# Mutating an antibody Fv against Pseudomonas RuvA

The starting design is a 224-residue antibody Fv set against RuvA, a Pseudomonas DNA replication and repair protein, or possibly one domain of it.

Target sequence: MNVVSLQPLRDSSQLISVLAGTAAGGFPSPAADYYEPPISLDELLNIRAPHVWIVRVQGESMRDAGIYDGGILIVDRSIAARTGQIVLAYVDNQPLVKRLAKAPDDRWLLESAHPNYKTITPDQYGSIDVFGVVTWDLTKHVC

Starting Fv: VH: QVQLQESGPGLVKPSETLSLTCTVSGSSLSRNNIHWVRQPPGKGLEGLGVIYGNGSTKYNSALMSRVTISKDNSKSQVSLKMSSLTAADTAVYYCARFKLFTSDHVWGQGTTVTVSS VL: DIQMTQSPSSLSASLGDRVTISCSASQGIFYQLNWYQQKPDGTVKLLIYYALDLASGVPSRFSGSGSGTDYTLTISSLQPEDIATYYCQQSRSSLVTFGGGTKLEIK

Here is the predicted structure of the unmutated complex.
């Protein structure tokens, strides 16, 4: 999955209203039970500058992991990368979003979450460098 | 703990071929991309090319007709060959390893090459 | 090849001054830029990697900033040991290229 843009994510003090109740099949509950105190997106997304970056992606190679074309990712550089995590990594100086895995010789592999995309191995490319761990994805549903 | 050391002749004649060796210790060549960089006297740094861990290479476009970088994984050595030398090729030659996201960059001590009759 | 244009080519400043050095790439390099210090004895030291990150053991008076094609090295308060030539270097392409250097002198 290719990276379209990437930049540091800056802190925000903007508070956002939270609707806490659920709509079950039936009549809605009184509105007083649906509201909680506002929260900051920094708190919700666990954002810490300068370790947190916002990244726009394109392509289909991570579709089965719930990351879609045109998605927005939150990437944290302070998290130690482990196998099974979704990471932003550079392959021959090109940024890609993939799932991190290890080869038997302890070198990194990059796996796709799509049947039509092959695993990226260190023998096929000059270098694989992990930038950071994807903590959130944001999918926009309105144009 | 990764160390790079250049070796080769200090004096070469014009029109001949320069042959330098970079010995890599503390890591395998297959896990490293090794760059050659030079600095003519009183001038700036100039990248010559790179050999990747998988053996692929890329060269400075102004020099690519004269420069070849190769490696021998079993000897942990990277070679630079540069043909058709002129006085303009007099410089200190370095091998180096760069990283994208860490400060773990390594430079060799450099080897001085003088091109003179 | 990606061309790197560095300015100024030389700079004189007083101790304690804030010093800035600029580096411009011929195309977007997406933070893949390093800053090096070369002392008069020829020793090369990494100051900043990935445009923004301070290298291990480098004093906090050094900082990097910028994005896209335009990047800056800043020394917040010039010290005597900062007499050196400074180079930017891009690592966006397979072939690294360097700026022309900035020779920093103290008045």
């Amino acid at each position: 999955m290719n990276v379209v843009s990437l930049q540091p994510l800056r802190d925000s003090s903007q508070l956002i209203s939270v609707l806490a109740g659920t709509a079950a099949g039936g009549f809605p509950s009184p509105a007083a039970d649906y509201y909680e105190p506002p929260i900051s997106l920094d708190e919700l997304l666990n954002i810490r500058a300068p370790h947190v970056w916002i990244v726009r992606v394109q392509g289909e190679s991570m579709r089965d992991a719930g990351i879609y074309d045109g998605g927005i990712l939150i990437v944290d550089r302070s998290i130690a990368a482990r196998t099974g995590q979704i990471v932003l990594a550079y392959v021959d100086n090109q940024p890609l979003v993939k799932r991190l895995a290890k080869a038997p010789d302890d070198r990194w592999l990059l796996e796709s979450a799509h049947p039509n995309y092959k695993t990226i191995t260190p023998d096929q490319y000059g270098s694989i460098d992990v930038f950071g761990v994807v903590t959130w994805d944001l999918t926009k549903h309105v144009c | 703990q990764v160390q790079l050391q250049e070796s080769g002749p200090g004096l070469v004649k014009p029109s001949e071929t320069l042959s330098l060796t970079c010995t890599v210790s503390g890591s395998s060549l297959s896990r490293n991309n090794i760059h050659w960089v030079r600095q003519p006297p009183g001038k700036g740094l100039e990248g010559l090319g790179v050999i990747y861990g998988n053996g692929s290479t890329k060269y400075n476009s102004a020099l690519m007709s004269r420069v070849t970088i190769s490696k021998d994984n079993s000897k942990s050595q990277v070679s630079l060959k540069m043909s058709s030398l002129t006085a303009a090729d007099t410089a200190v030659y370095y091998c180096a390893r760069f990283k994208l996201f860490t400060s773990d960059h390594v430079w060799g001590q450099g080897t001085t090459v003088t091109v003179s009759s | 090849d990606i061309q790197m244009t560095q300015s100024p080519s030389s700079l004189s400043a007083s101790l304690g001054d804030r010093v800035t050095i600029s580096c411009s790439a011929s195309q977007g390099i997406f933070y893949q830029l390093n800053w090096y210090q070369q002392k008069p004895d020829g020793t090369v030291k990494l100051l900043i990697y990935y445009a923004l990150d301070l290298a291990s053991g480098v004093p906090s008076r050094f900082s990097g900033s910028g994005s896209g094609t335009d990047y800056t090295l800043t020394i917040s308060s010039l010290q005597p040991e900062d007499i050196a030539t400074y180079y930017c270097q891009q690592s966006r392409s397979s072939l690294v290229t360097f700026g022309g250097g900035t020779k920093l002198e103290i008045k």

Binder residues carry H: or L: for the heavy or light chain, and target residues have no prefix. Numbering runs sequentially along each chain.

CDR-H3 lays H:Leu100 and H:Phe101 over the strand residues Tyr90 and Asp129, with H:Phe101 also covering Val130 and Phe131. CDR-H1 reaches Asp105 and Arg107, while CDR-H2 rests against the loop at Tyr125 and Gly126. In the light chain, L:Tyr31, L:Tyr50 and L:Leu52 gather around Trp53, L:Asp53 forms a salt bridge with Arg77, and CDR-L3 hydrogen-bonds to Asn93.

All structures and binding changes here come from a computational model that scores predicted interfaces, not from measurement. Each candidate is compared with the baseline, the best design up to that point.

## L:Y31L

L:Tyr31 in CDR-L1 lies against Pro8 and Trp53. With leucine there, the candidate is predicted to bind worse. The model cannot place it reliably, so its contacts are unknown. A shorter, branched side chain may cover the flat indole of Trp53 less well.

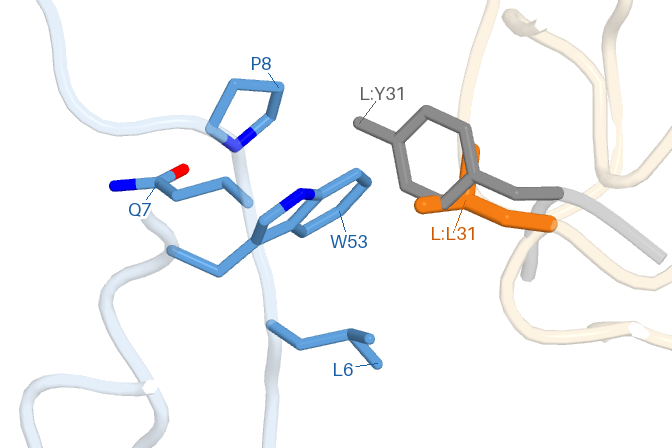
L:Y31L beside Leu6, Gln7, Pro8 and Trp53, with the old side chain gray, the new one orange and target residues blue. Throughout, dashed lines are the polar contacts of just the one model drawn; the text follows the consensus of the predictions, so the two can differ.

## H:R31T

H:Arg31 in CDR-H1 hydrogen-bonds to the Asp105 backbone and leans on Arg107. Threonine brings a predicted gain and joins the baseline.

It only grazes Gly126, but CDR-H2 picks up hydrogen bonds from H:Tyr52 to Asp92 and from H:Asn54 to the Asp123 backbone. L:Arg92 loses its bond to Asn93. Removing a long, positive side chain from beside Arg107 may ease repulsion and let the neighboring loop settle.

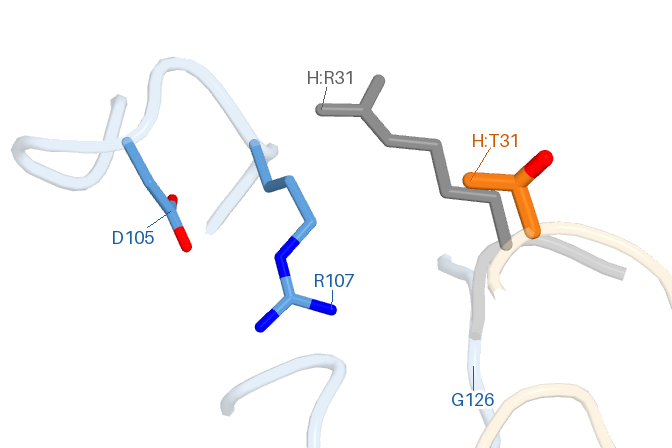
H:R31T with Asp105, Arg107 and Gly126.

## H:K58R/F101T and L:Y31L/S91A

In the baseline, H:Lys58 pairs with Asp92, and H:Phe101 covers Tyr90 and Asp129 through Phe131. L:Tyr31 meets Gln7, Pro8 and Trp53, and L:Ser91 makes a backbone hydrogen bond to Asn93.

This candidate is far inferior by the score, and its placement is uncertain. L:Y31L was already unfavorable alone, and threonine probably cannot fill the space of the H:Phe101 ring, but the blame cannot be divided.

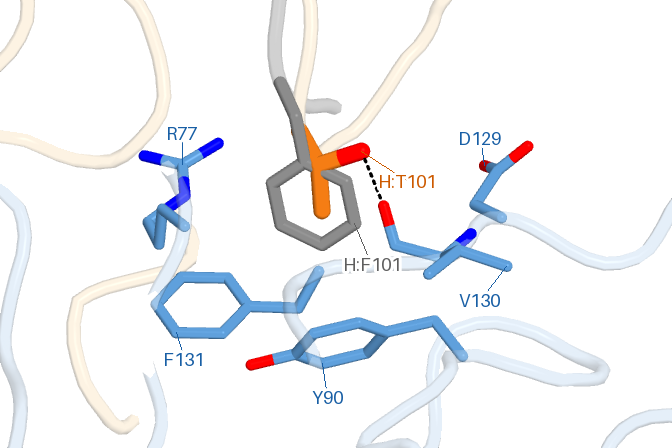
H:F101T with Arg77, Tyr90, Asp129, Val130 and Phe131.

## H:L100K

H:Leu100 in CDR-H3 touches Tyr90, Asn93 and Asp129, a fairly polar setting for leucine. The lysine candidate is a better predicted binder and becomes the baseline.

H:Lys100 hydrogen-bonds to Asn93 and lies along Asp129. A flexible chain with a positive tip plausibly suits this amide and carboxylate. The pose also shifts, so other changes may contribute: H:Tyr52 moves from Asp92 and Tyr125 to Gly126 and Ser127, and H:Asn54 switches its backbone partner from Asp123 to Tyr125.

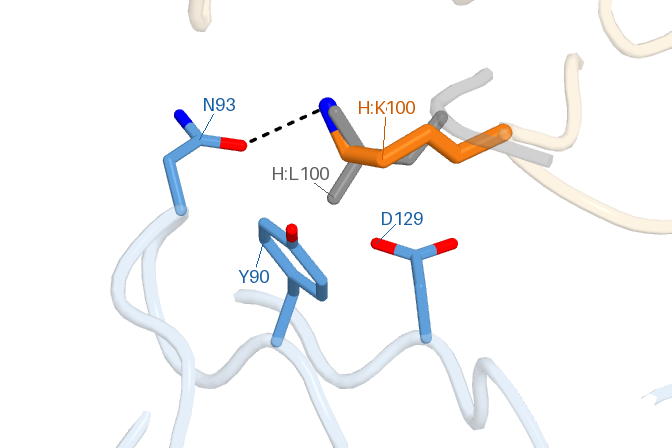
H:L100K with Tyr90, Asn93 and Asp129.

## H:K100R

Arginine now replaces H:Lys100, which bonds to Asn93 and contacts Asp129. The result is a large predicted loss.

H:Arg100 keeps both interactions and adds a salt bridge with Asp129, so the contacts do not explain the result. Its broader guanidinium group may fit less comfortably. Evidently, equal charge does not make two residues interchangeable.

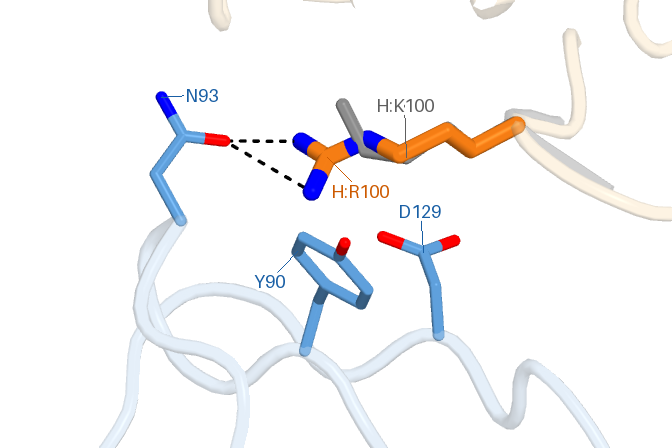
H:K100R with Tyr90, Asn93 and Asp129.

## H:Y52V/G53R and L:Y31F/Y50K

H:Tyr52 rests on Gly126 and Ser127, and H:Gly53 brushes Gly126. L:Tyr31 contacts Trp53, while L:Tyr50 spans Trp53, Arg77 and Phe131.

Together the mutations are predicted to bind far worse, with no dependable arrangement of the complex. L:Y50K trades a ring among aromatic neighbors for a positive charge near Arg77, which makes it a suspect, though it is not tested alone.

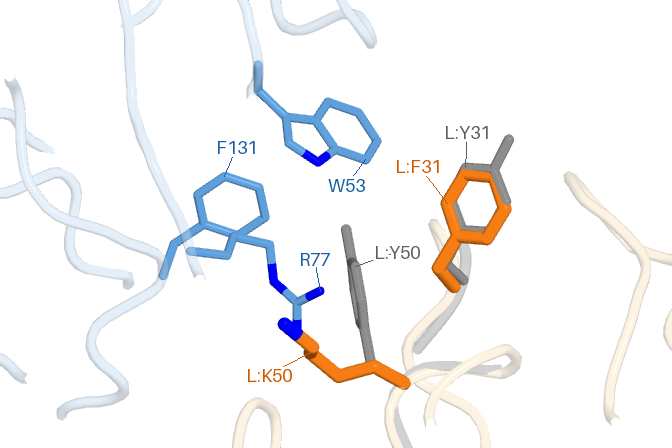
L:Y50K and L:Y31F, laid onto the baseline pose, with Trp53, Arg77 and Phe131.

## L:Y31R

At this stage L:Tyr31 contacts only Trp53. Arginine proves superior by the score and is carried forward.

L:Arg31 stays against Trp53, despite approaching the like charge of Arg77. Its long chain and flat guanidinium may cover the indole in a way leucine cannot, perhaps through a cation–π interaction. Elsewhere, H:Asn54 regains its bond to the Asp123 backbone, and H:Phe101 loses touch with Val130.

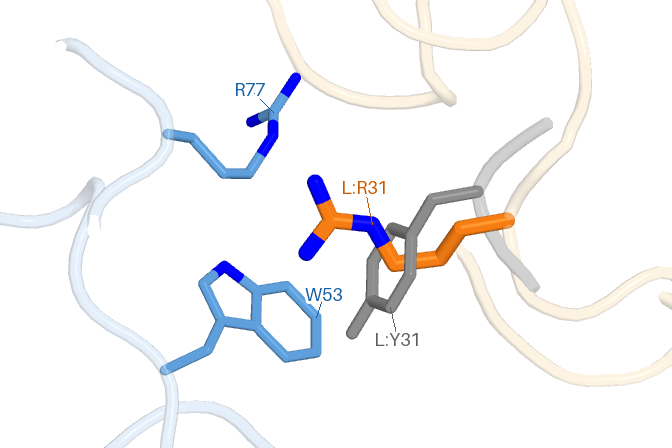
L:Y31R with Trp53 and Arg77.

## H:T31S/G53V/F101L and L:S94G

H:Thr31 now sits against Asp106, and H:Gly53 skims Arg107 and Gly126. H:Phe101 covers Tyr90, Asp129 and Phe131 while its backbone bonds to Arg77, and L:Ser94 hydrogen-bonds to Asn93.

The candidate is a much poorer predicted binder, and the model finds no trustworthy pose. Losing the H:Phe101 ring and the L:Ser94 hydroxyl could weaken separate anchors at once, but neither effect is isolated.

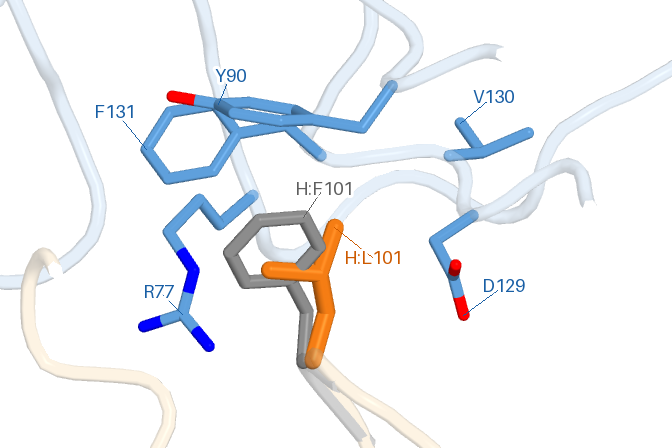
H:F101L, laid onto the baseline pose, with Arg77, Tyr90, Asp129, Val130 and Phe131.

## H:N33D

H:Asn33 in CDR-H1 makes only faint contact with Gly126 and Ser127. Aspartate leaves predicted binding about the same, and the baseline stands.

The faint contacts persist, although H:Asn54 loses its bond to Asp123. With a similar shape and no charged partner, the new side chain probably has little to contribute.

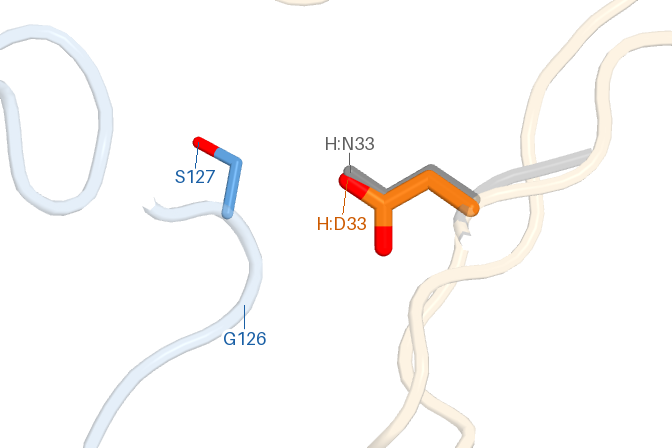
H:N33D with Gly126 and Ser127.

## H:Y52K

The ring of H:Tyr52 in CDR-H2 lies across Gly126 and Ser127. Putting lysine there gives a predicted loss.

H:Lys52 retains only Gly126. The bonds from H:Asn54 to Asp123 and from L:Ser94 to Asn93 disappear, as does the contact of H:Lys100 with Tyr90. In exchange, H:Thr31 reaches Arg107 and L:Arg92 bonds to Asn93. An unpaired positive charge may be a poor match for this uncharged stretch of loop.

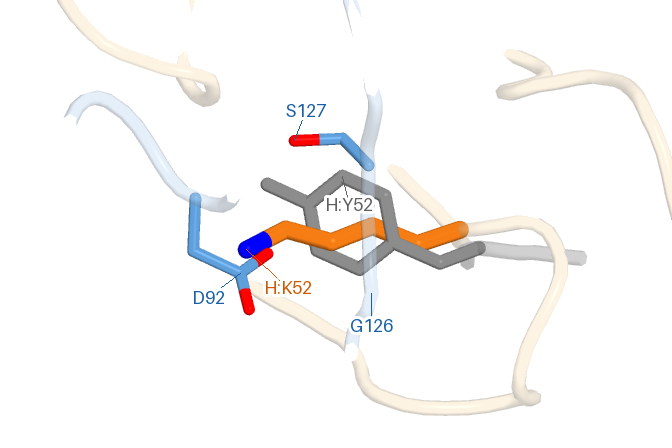
H:Y52K with Asp92, Gly126 and Ser127.

## H:N54I/F101W and L:Q32M/Y50D

H:Asn54 bonds to the backbones of Asp123 and Tyr125, and L:Gln32 grazes Tyr90. H:Phe101 and L:Tyr50 both meet Arg77 and Phe131, the former also covering Tyr90 and Asp129, the latter Trp53.

Predicted binding falls sharply, and the pose is unresolved. Isoleucine cannot make asparagine's side-chain hydrogen bonds, tryptophan may crowd the strands, and aspartate lacks a ring for aromatic packing. Any of these could be responsible.

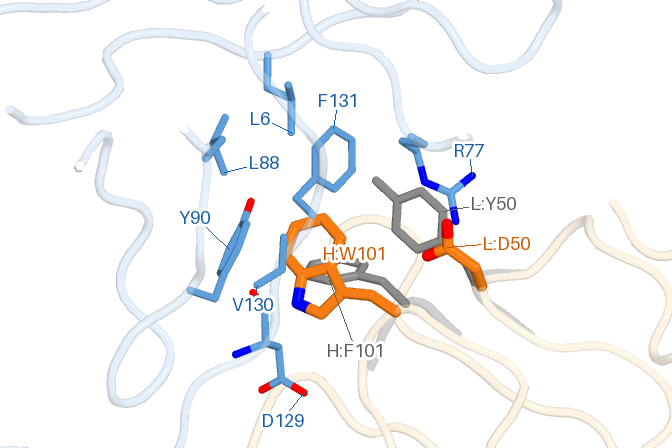
H:F101W and L:Y50D, laid onto the baseline pose, with Leu6, Arg77, Leu88, Tyr90, Asp129, Val130 and Phe131.

## H:G53L

H:Gly53 in CDR-H2 is only lightly in touch with Arg107 and Gly126. The leucine candidate is about level by the score and is not kept.

H:Leu53 presses against Gly126 and forms a backbone-to-backbone hydrogen bond with it, and H:Asn54 also reaches Gly126. However, H:Asn54 lets go of Asp123, and H:Lys100 of Tyr90. The gains and losses may simply cancel.

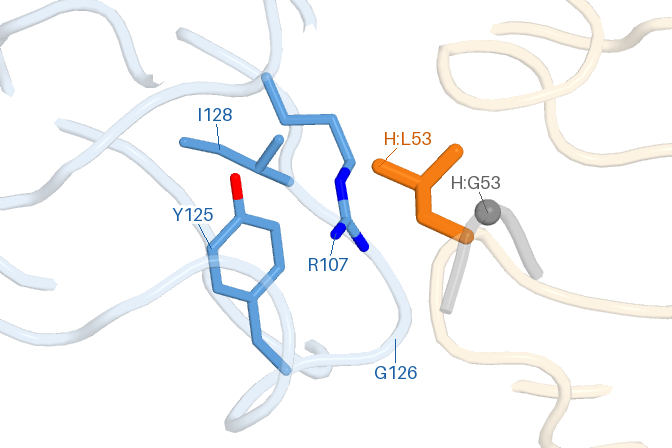
H:G53L with Arg107, Tyr125, Gly126 and Ile128.

## H:T31S/Y52K/K100L and L:R31F

H:Thr31 touches Asp106, and H:Tyr52 covers Gly126 and Ser127. H:Lys100 lies by Tyr90 and Asp129 and bonds to Asn93, while L:Arg31 rests on Trp53 near Arg77. This combination is predicted to bind much worse.

H:Ser31 has no stable partner, H:Lys52 keeps only Gly126, and H:Leu100 lacks the Asn93 bond. L:Phe31 spreads over Leu6, Gln7, Pro8 and Trp53, but H:Phe101 and L:Tyr50 disengage from Arg77. The loss fits the earlier preferences for H:Lys100 and against H:Lys52, though no single cause is established.

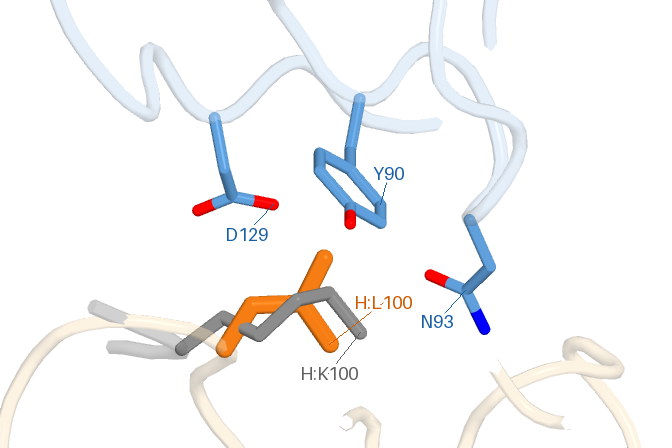
H:K100L with Tyr90, Asn93 and Asp129.

## H:T31R

H:Thr31, which contacts Asp106, reverts to the starting arginine. The candidate is inferior by the score.

H:Arg31 forms a salt bridge with Asp106 but again lies against Arg107, which H:Ser30 now touches too. Threonine has therefore outperformed arginine in two backgrounds, suggesting that bulk or positive charge beside Arg107 costs more than the salt bridge returns.

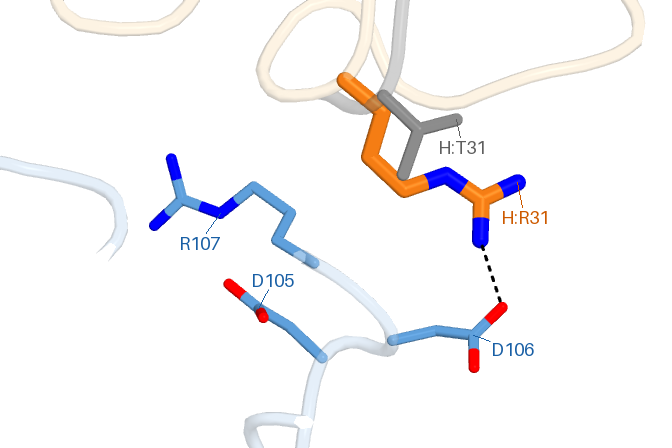
H:T31R with Asp105, Asp106 and Arg107.

## L:S91A

L:Ser91 in CDR-L3 just brushes Asn93. Removing its hydroxyl makes a poorer predicted binder.

L:Ala91 has no persistent target contact, while H:Ser30 and H:Thr31 gain contact with Arg107. These small changes hardly account for the loss. The hydroxyl may help hold CDR-L3 in shape.

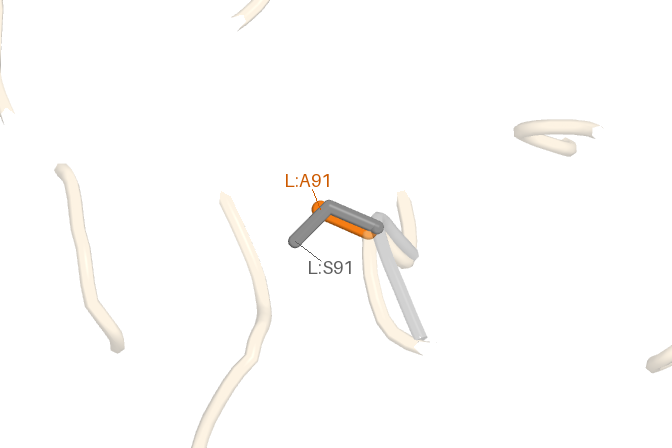
L:S91A, with no target residue close enough to be drawn.

## H:S30P/Y52Q/S56D and L:S93A

H:Tyr52 covers Gly126 and Ser127. The three serines are marginal: H:Ser30 skims Asp105 and Arg107, H:Ser56 skims Gly126, and L:Ser93 skims Asn93. The set yields a predicted gain and becomes the baseline.

H:Pro30 and H:Thr31 now sit against Arg107. H:Gln52 retains Gly126, which also gains a backbone hydrogen bond with H:Gly53 and a contact with H:Asn54, though the latter's bond to Asp123 is lost. H:Asp56 has no steady partner, and L:Ala93 remains marginal. Proline may stiffen CDR-H1, and glutamine may offer lysine's Gly126 contact without its charge, but no mutation can be credited separately.

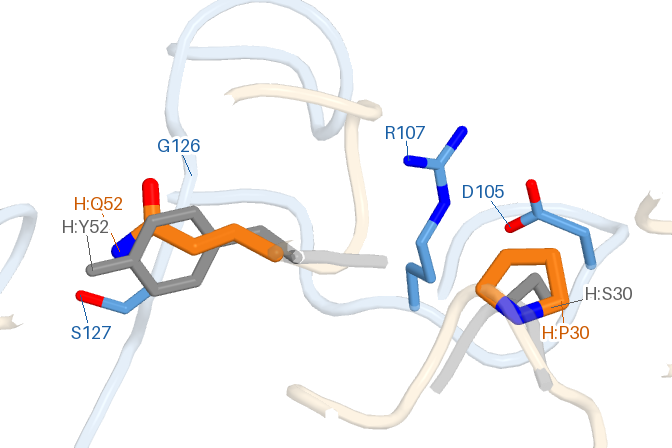
H:Y52Q and H:S30P with Asp105, Arg107, Gly126 and Ser127.

## The resulting design and the target's preferences

The best design overall carries H:S30P/R31T/Y52Q/S56D/L100K and L:Y31R/S93A. It is predicted to bind far better than the start, and its interface is modelled with confidence.

Final Fv: VH: QVQLQESGPGLVKPSETLSLTCTVSGSSLPTNNIHWVRQPPGKGLEGLGVIQGNGDTKYNSALMSRVTISKDNSKSQVSLKMSSLTAADTAVYYCARFKKFTSDHVWGQGTTVTVSS VL: DIQMTQSPSSLSASLGDRVTISCSASQGIFRQLNWYQQKPDGTVKLLIYYALDLASGVPSRFSGSGSGTDYTLTISSLQPEDIATYYCQQSRASLVTFGGGTKLEIK

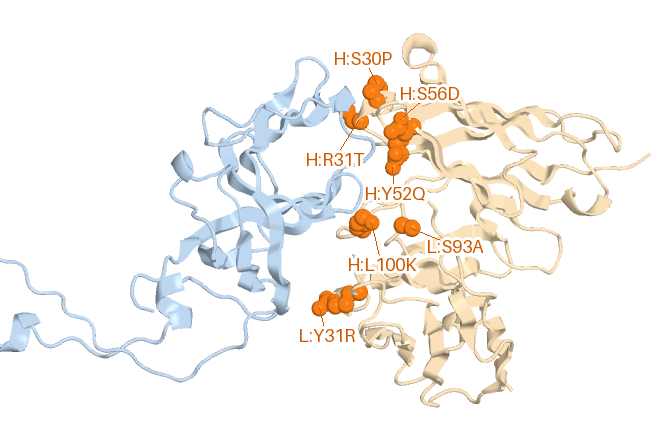
The whole final complex, with the target pale blue, the binder pale orange and side chains that differ from the start as orange spheres.

The predictions favor an aromatic center, with H:Phe101 over Tyr90, Asp129 and Phe131, and L:Tyr50 across Trp53, Arg77 and Phe131. Every candidate that replaces either scores far worse, although always alongside other mutations. Nearby, L:Asp53 supplies a negative partner for Arg77, a pairing no candidate alters.

Single mutations give the firmest guidance. Position H:100 prefers lysine, with its bond to Asn93, over leucine or arginine. Trp53 is best served by a long, flat-tipped side chain at L:31, where arginine beats tyrosine and leucine falls short. Beside Asp106 and Arg107, H:31 prefers compact, neutral threonine to arginine, and L:91 prefers serine to alanine.

Around the edges, the favored design offers hydrogen bonds to Asn93 from L:Arg92 and L:Ser94, and to the Tyr125–Gly126 backbone from H:Asn54 and H:Gly53. That loop accepts neutral tyrosine or, in combination, glutamine at H:52, while lysine is disfavored. The predictions also argue against adding arginine merely to make a salt bridge: at both H:31 and H:100 the bridge forms, yet predicted binding gets worse.